Sequence edits in a minibinder against a bacterial DUF503 domain-containing protein

The target was a bacterial DUF503 domain-containing protein: MSQYFMFFVVTKLTFERQTTPHEGRELAALVEKLRARFKISVEIADEFHKGGEAGVVVAAVHTSEMKLSSLIDSISDACEDSGFGRIHSENTILEDFEAFQDEHED

The starting minibinder was: NSLRERKARAVAALQARIGEEALYMAKDKGFKAVVEPQGDIFRIQIWAPDGRLTSFKFRLSADKEAEAQLQEVLRMVANANQ

Predicted starting complex, target first:
Amino acid sequence: MSQYFMFFVVTKLTFERQTTPHEGRELAALVEKLRARFKISVEIADEFHKGGEAGVVVAAVHTSEMKLSSLIDSISDACEDSGFGRIHSENTILEDFEAFQDEHED
Amino acid sequence: NSLRERKARAVAALQARIGEEALYMAKDKGFKAVVEPQGDIFRIQIWAPDGRLTSFKFRLSADKEAEAQLQEVLRMVANANQ
């Protein structure tokens, strides 16, 4: 029987490579817009700091799985509408807390 | 127009190949998968038996090697089926 604790989601969105020298500043601005609009944890993906594709990593929690799924879709849409760049990929994991807790002794 | 149409067909064919293999790989492991084209974005959702959802969206390109794109996506599918 499932518990009605909490769900979490982590998603990483990457963008098609930009050739502009302003990419880092624009990505940071996108991150701040996402934080302000959605009140979520968001960071620039680590790969970008190592010379890889621009990307953001988002994490959120909610008691409703459906609301988390809708939130991720809204964030994805906001990224597409931002003018920063075209999304190349999105990778999302959504789970309940029970799946990450060691107290279940799996 | 003809070039654009050929590129669109190439992307659709790649999406179909990836979708067929992803569905097979998930079913083989007892996972459930849904494959949804969304214009030029291709979505795969995979549910583990314990309810964990892994969801991928990709923008596939006719200007990139088809086999390289296929192998990258299938690697992600294989990881999701663990």

All structures and outcomes were computed rather than measured, with each edit's effect inferred from how the predicted interface scored.

Mutant 1. The edit p.Phe58Val, in the binder's third strand, scored above the starting design. Phe58 had rested against target Ser89, whereas valine only grazed Ser89 and its neighbour His88. Elsewhere, binder Glu72 gained a hydrogen bond to target His88, and binder Lys57 lost a salt bridge to target Asp73. The smaller side chain may have left room for Glu72 to reach the histidine. This mutant became the incumbent, the design on which further edits were made.

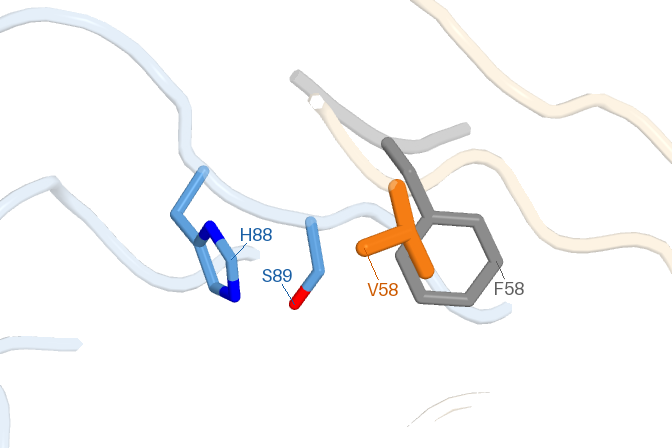
The p.Phe58Val site, with the old side chain in gray, the new one in orange, and target His88 and Ser89 in blue. In every panel, a dashed line is a polar contact in that particular model; the text counts only contacts that most of the models share.

Mutant 2. With p.Arg59Asn, one position along the strand, the design scored far below the incumbent. Arg59 had formed salt bridges with target Glu16 and Glu80, hydrogen-bonded to the backbone of target Ile87, and paired backbone to backbone with target His88. It also lay against His88 and, despite their like charges, target Arg86. The mutant could not be placed on the target with confidence, plausibly because short, neutral asparagine lacked arginine's reach and charge.

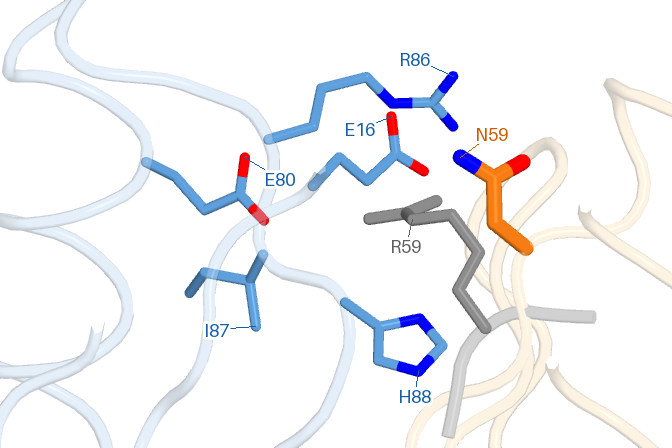
The p.Arg59Asn mutant laid onto the earlier design's pose, with target Glu16, Glu80, Arg86, Ile87 and His88.

Mutant 3. Near the other end of the third strand, p.Leu53Phe scored about level with the incumbent. Leu53 had made a backbone hydrogen bond with target Leu94. Phenylalanine kept that bond and also packed against Leu94, but the added hydrophobic contact brought no clear benefit, and leucine stayed.

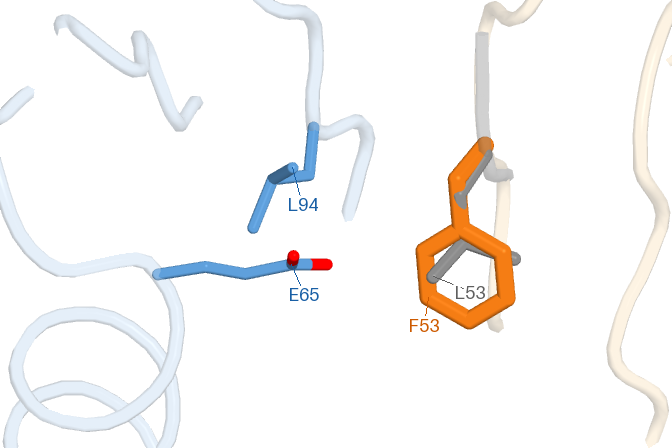
Close-up of p.Leu53Phe with target Glu65 and Leu94.

Mutant 4. The third-strand edit p.Lys57His scored far below the incumbent. Histidine preserved lysine's backbone hydrogen bond with target Glu90 and added packing against that residue. Binder Lys64 gained a salt bridge to target Glu16, while binder Glu72 came close to the like-charged target Glu53. That repulsion, or the loss of a dependable positive charge beside Glu90, may have contributed, but the contacts did not explain so large a drop.

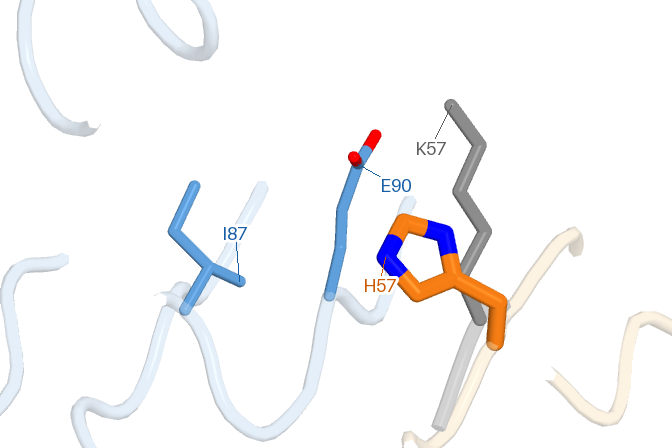
Close-up of p.Lys57His with target Ile87 and Glu90.

Mutant 5. A design carrying p.Leu53His scored about the same as the incumbent and was not carried forward. The backbone hydrogen bond with target Leu94 survived the change from a hydrophobic side chain to a polar ring. Because such a bond uses only main-chain atoms, quite different residues can supply it.

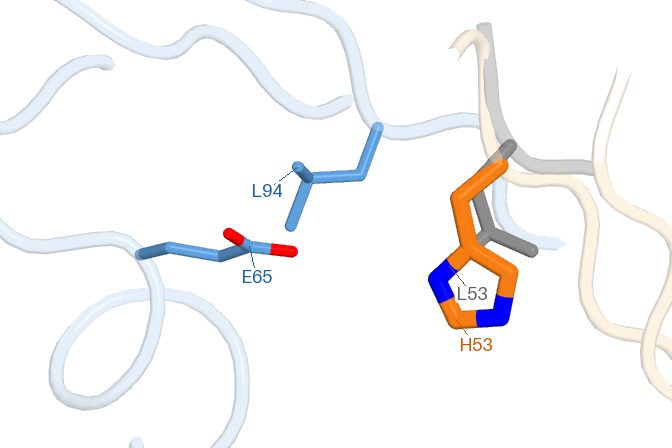
The p.Leu53His site alongside target Glu65 and Leu94.

Mutant 6. At the same position, p.Leu53Ile also scored on a par with the incumbent. Isoleucine, whose branching near the backbone generally suits strands, held the main-chain bond to target Leu94 and settled against that residue. As with phenylalanine, the extra packing made little difference, which suggested that the backbone did the useful work here. Leu53 was retained.

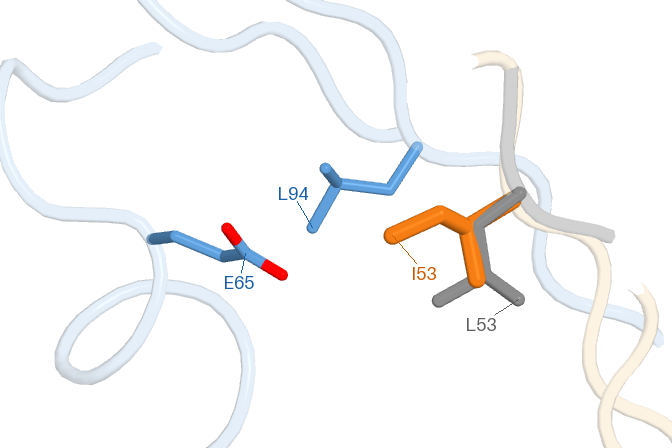
The p.Leu53Ile site alongside target Glu65 and Leu94.

Mutant 7. After p.Arg59Phe, the score fell far below the incumbent's. No reliable binding arrangement was predicted, so the ring's own contacts could not be judged. Phenylalanine offered a broad surface for packing, but it had neither a charge for target Glu16 and Glu80 nor a side-chain donor for the backbone of target Ile87. Bulk alone seemed unable to replace arginine.

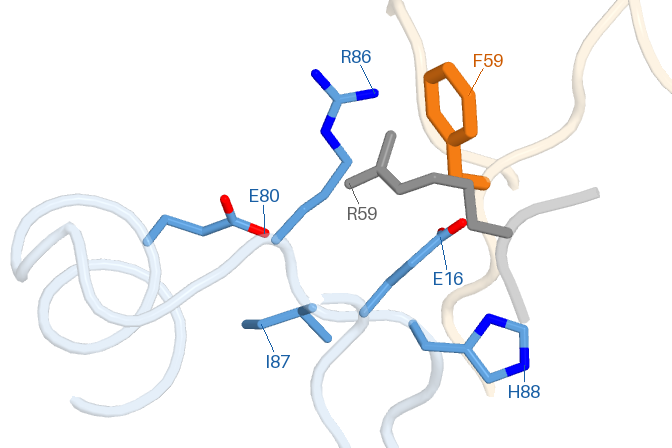
Close-up of p.Arg59Phe with target Glu16, Glu80, Arg86, Ile87 and His88.

Mutant 8. The edit p.Arg59Leu scored below the incumbent. Leucine still lay against target Arg86 and His88 and kept the backbone pairing with His88, which may explain why it fared better than asparagine or phenylalanine. However, the salt bridges from this position to target Glu16 and Glu80 were gone, as was the hydrogen bond to target Ile87. Binder Lys64 picked up a salt bridge with Glu16, while binder Asp40 lost its own with Arg86.

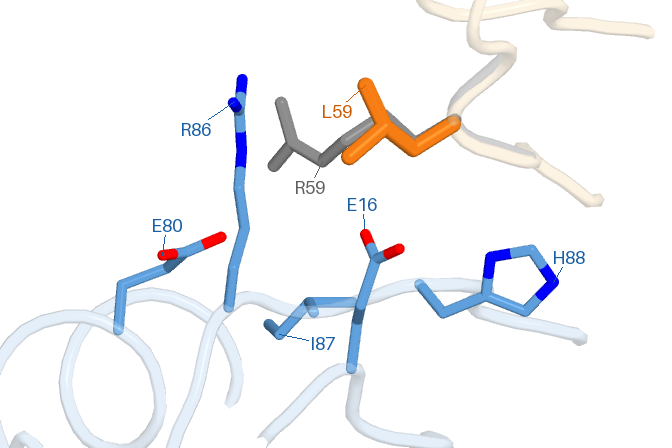
Close-up of p.Arg59Leu with target Glu16, Glu80, Arg86, Ile87 and His88.

Mutant 9. Reversing the charge with p.Arg59Asp gave a score far below the incumbent's. The binder's position on the target became uncertain. In the earlier arrangement, aspartate would have put a short, negative side chain where arginine had paired with target Glu16 and Glu80, probably removing the attraction and perhaps adding repulsion.

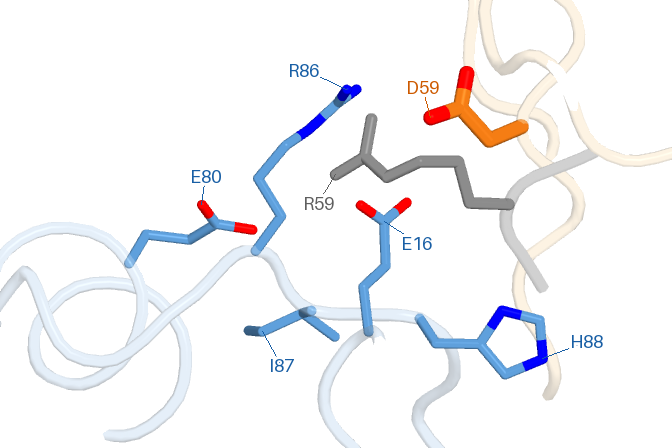
The p.Arg59Asp mutant laid onto the earlier design's pose, with target Glu16, Glu80, Arg86, Ile87 and His88.

Mutant 10. With p.Arg59His, the design scored below the incumbent. Histidine maintained the packing against target Arg86 and His88 and the backbone bond with His88, and it added a hydrogen bond to Arg86. Like leucine, it held its place without reproducing arginine's links to target Glu16, Glu80 and Ile87. The new hydrogen bond apparently did not make up for them.

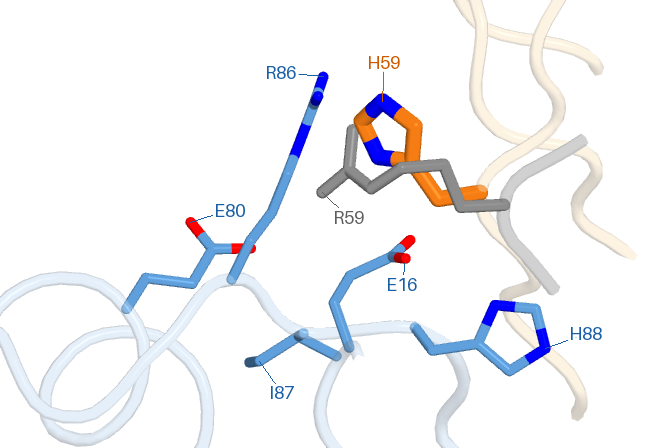
The p.Arg59His site with target Glu16, Glu80, Arg86, Ile87 and His88.

Mutant 11. The edit p.Arg59Ile scored far below the incumbent. Arginine's charge was again removed, and the prediction gave no trustworthy placement of the binder. Leucine, equally large and hydrophobic, had cost less, so shape probably mattered as well as charge. Isoleucine's branching nearer the backbone may have fitted poorly, although there were no dependable contacts to confirm this.

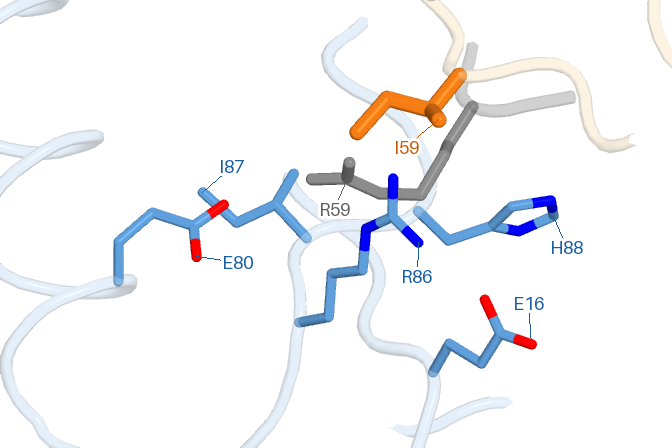
The p.Arg59Ile site with target Glu16, Glu80, Arg86, Ile87 and His88.

Mutant 12. Returning a ring to position 58 with p.Val58Tyr put the score below the incumbent's. Where valine had only brushed target His88 and Ser89, tyrosine packed against both and hydrogen-bonded to His88. Meanwhile, binder Glu72 lost its hydrogen bond to that histidine. Since this bond had also been absent with phenylalanine, a large ring here may have displaced a more useful interaction than any it supplied.

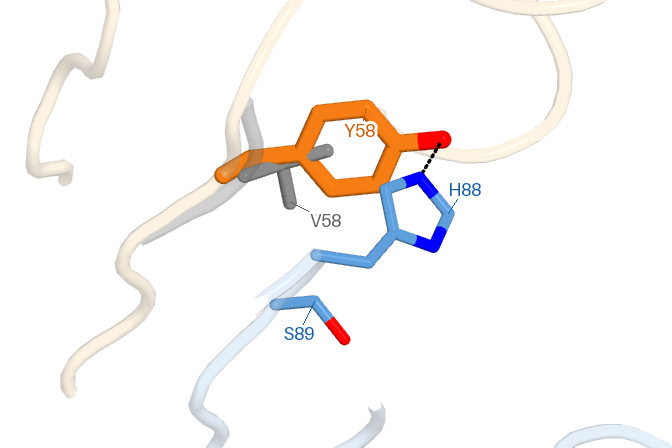
Close-up of p.Val58Tyr with target His88 and Ser89.

Mutant 13. In a binder loop, p.Ala62Pro scored about level with the incumbent. Neither alanine nor proline made a consistent contact with the target, although binder Glu72 came near the like-charged target Glu53 in the mutant. Proline can stiffen a loop by restricting its backbone, but any such effect gave no net advantage, and Ala62 stayed.

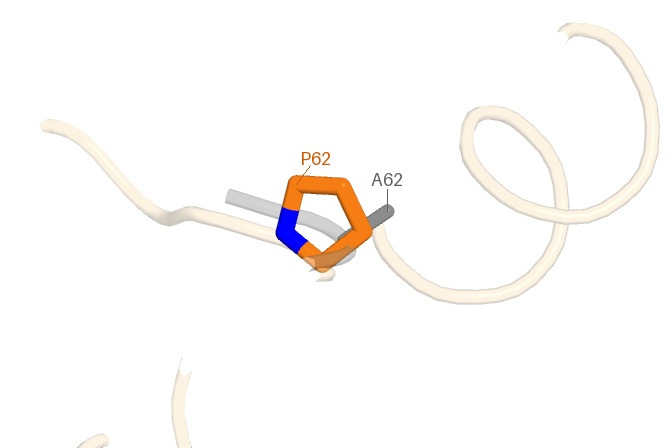
Close-up of p.Ala62Pro, with no target residue near enough to be drawn.

Mutant 14. Back in the third strand, p.Ser55Asp scored above the incumbent. Serine and aspartate made the same backbone hydrogen bond with target Thr92, and the new carboxylate had no evident partner on the target. The contacts therefore did not explain the gain, though a longer-range charge effect or an effect within the binder was possible. Asp55 joined Val58 in the new incumbent.

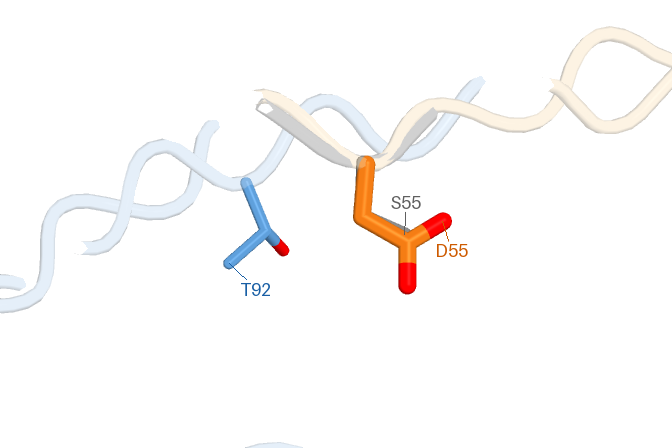
Close-up of p.Ser55Asp with target Thr92.

Mutant 15. The loop edit p.Asp50Ser scored much the same as the incumbent. Asp50 had no lasting contact with the target, and serine only just reached target Glu95. Removing a negative charge near a glutamate can relieve repulsion, but this position seemed too peripheral for that to matter. The edit was not kept.

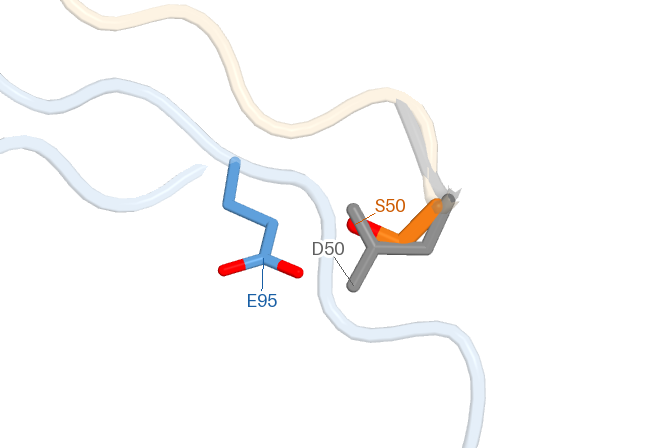
Close-up of p.Asp50Ser with target Glu95.

Mutant 16. With p.Asp55Asn, the score dropped below the incumbent's. The backbone bond to target Thr92 was unchanged, and binder Arg59 even recovered a salt bridge with target Glu16 that the incumbent no longer showed. Asparagine is close to aspartate in size and shape but is neutral, so the comparison pointed to a benefit from the negative charge, for reasons the contacts did not reveal.

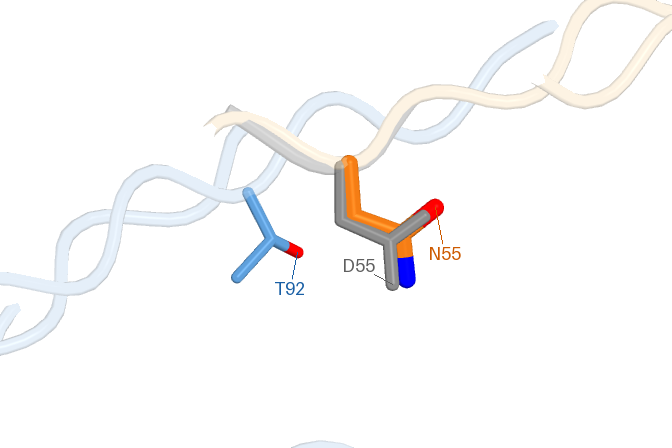
The p.Asp55Asn site beside target Thr92.

Mutant 17. The edit p.Arg59Asn, now made in the presence of Asp55, scored far below the incumbent. Arg59 had bridged to target Glu80 and engaged target Arg86, Ile87 and His88. Asparagine held no consistent target contact, and the binder was predicted to sit differently. The gain at position 55 had evidently not reduced the design's dependence on arginine.

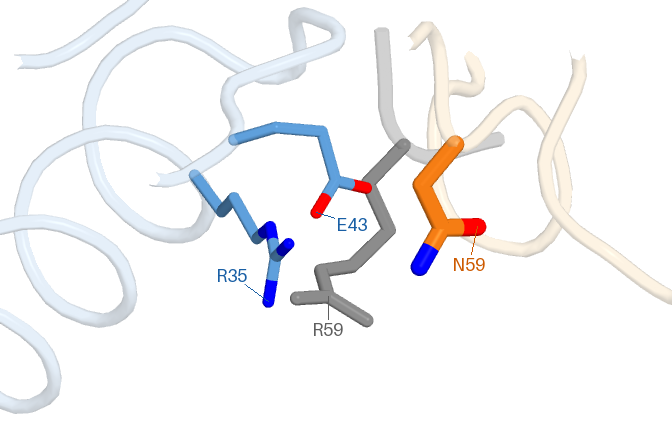
The p.Arg59Asn site with the old binder laid onto the new pose, showing target Arg35 and Glu43.

Mutant 18. A design with p.Asp55Thr scored below the incumbent. Threonine usually suits a strand, and it kept the backbone hydrogen bond with target Thr92, so the contacts again offered no explanation. Aspartate had now outscored serine, asparagine and threonine, all polar but neutral, which supported the inference that its charge mattered.

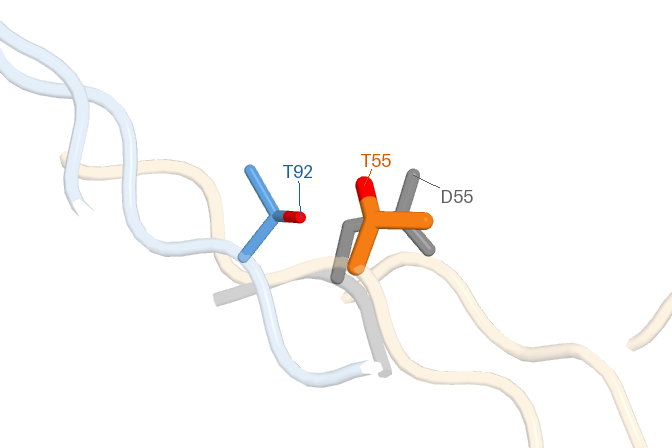
The p.Asp55Thr site beside target Thr92.

Mutant 19. The third-strand edit p.Phe56Ile scored above the incumbent and was carried forward. Phe56 had pressed against target Asn91, whereas isoleucine made only glancing contact with target Glu90 and Asn91. Binder Met76 also lost its packing against Asn91, but binder Lys57 now packed against target Glu90, and binder Glu72 against target His88. As at position 58, replacing a ring with a smaller, branched side chain may have let nearby residues fit more closely.

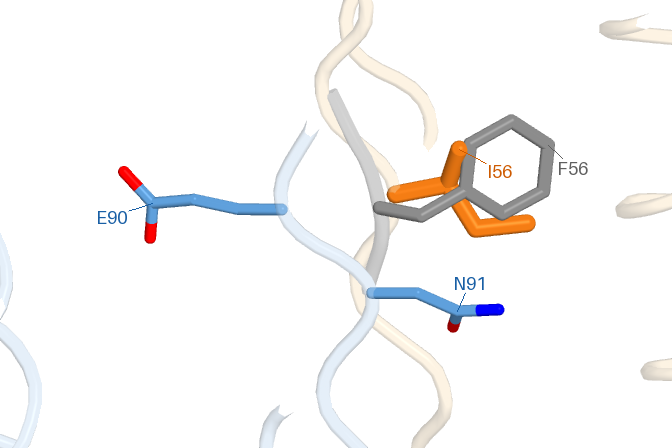
Close-up of p.Phe56Ile with target Glu90 and Asn91.

The best design overall carried p.Ser55Asp + p.Phe56Ile + p.Phe58Val. It scored far above the starting design, and its interface was predicted with confidence.

Its sequence was: NSLRERKARAVAALQARIGEEALYMAKDKGFKAVVEPQGDIFRIQIWAPDGRLTDIKVRLSADKEAEAQLQEVLRMVANANQ

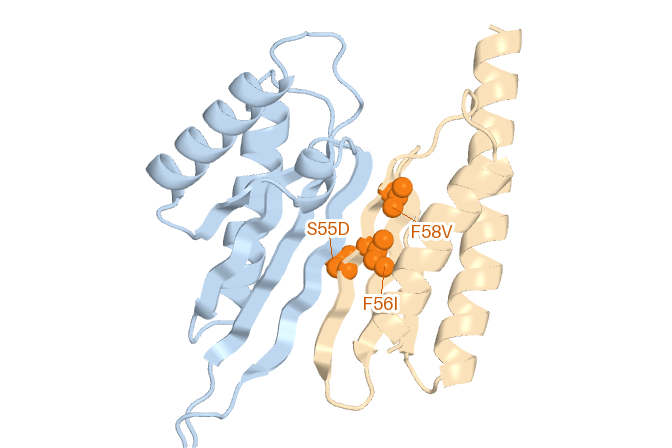
The whole final complex, with the target in pale blue, the binder in pale orange, and side chains that differ from the start as orange spheres.

Against this target, the predictions favored a binder strand paired along the target's strand, with binder residues 53, 55, 57 and 59 making backbone hydrogen bonds to target Leu94, Thr92, Glu90 and His88, respectively. Around that pairing, binder Asp40 formed a salt bridge with target Arg86, binder Arg52 lay against target Ile93 and Glu95, and binder Glu72 reached from the second helix to target His88. Those supporting residues were never edited, so their individual worth was untested.

Among side chains, the predictions favored arginine at binder position 59, long and positive enough to reach target Glu80 while bonding to the backbone of target Ile87. Every replacement tried there scored below it, most of them far below. They also preferred lysine to histidine at 57, negatively charged aspartate at 55, and compact, branched hydrophobic residues at 56 and 58, namely isoleucine and valine. Position 53 tolerated every residue tried, and the loop edits at 50 and 62 made little difference. The choices to avoid were replacing Arg59, putting histidine at 57, neutralizing Asp55, and placing large aromatic rings at 56 or 58, even though those rings touched the target more than the smaller side chains did.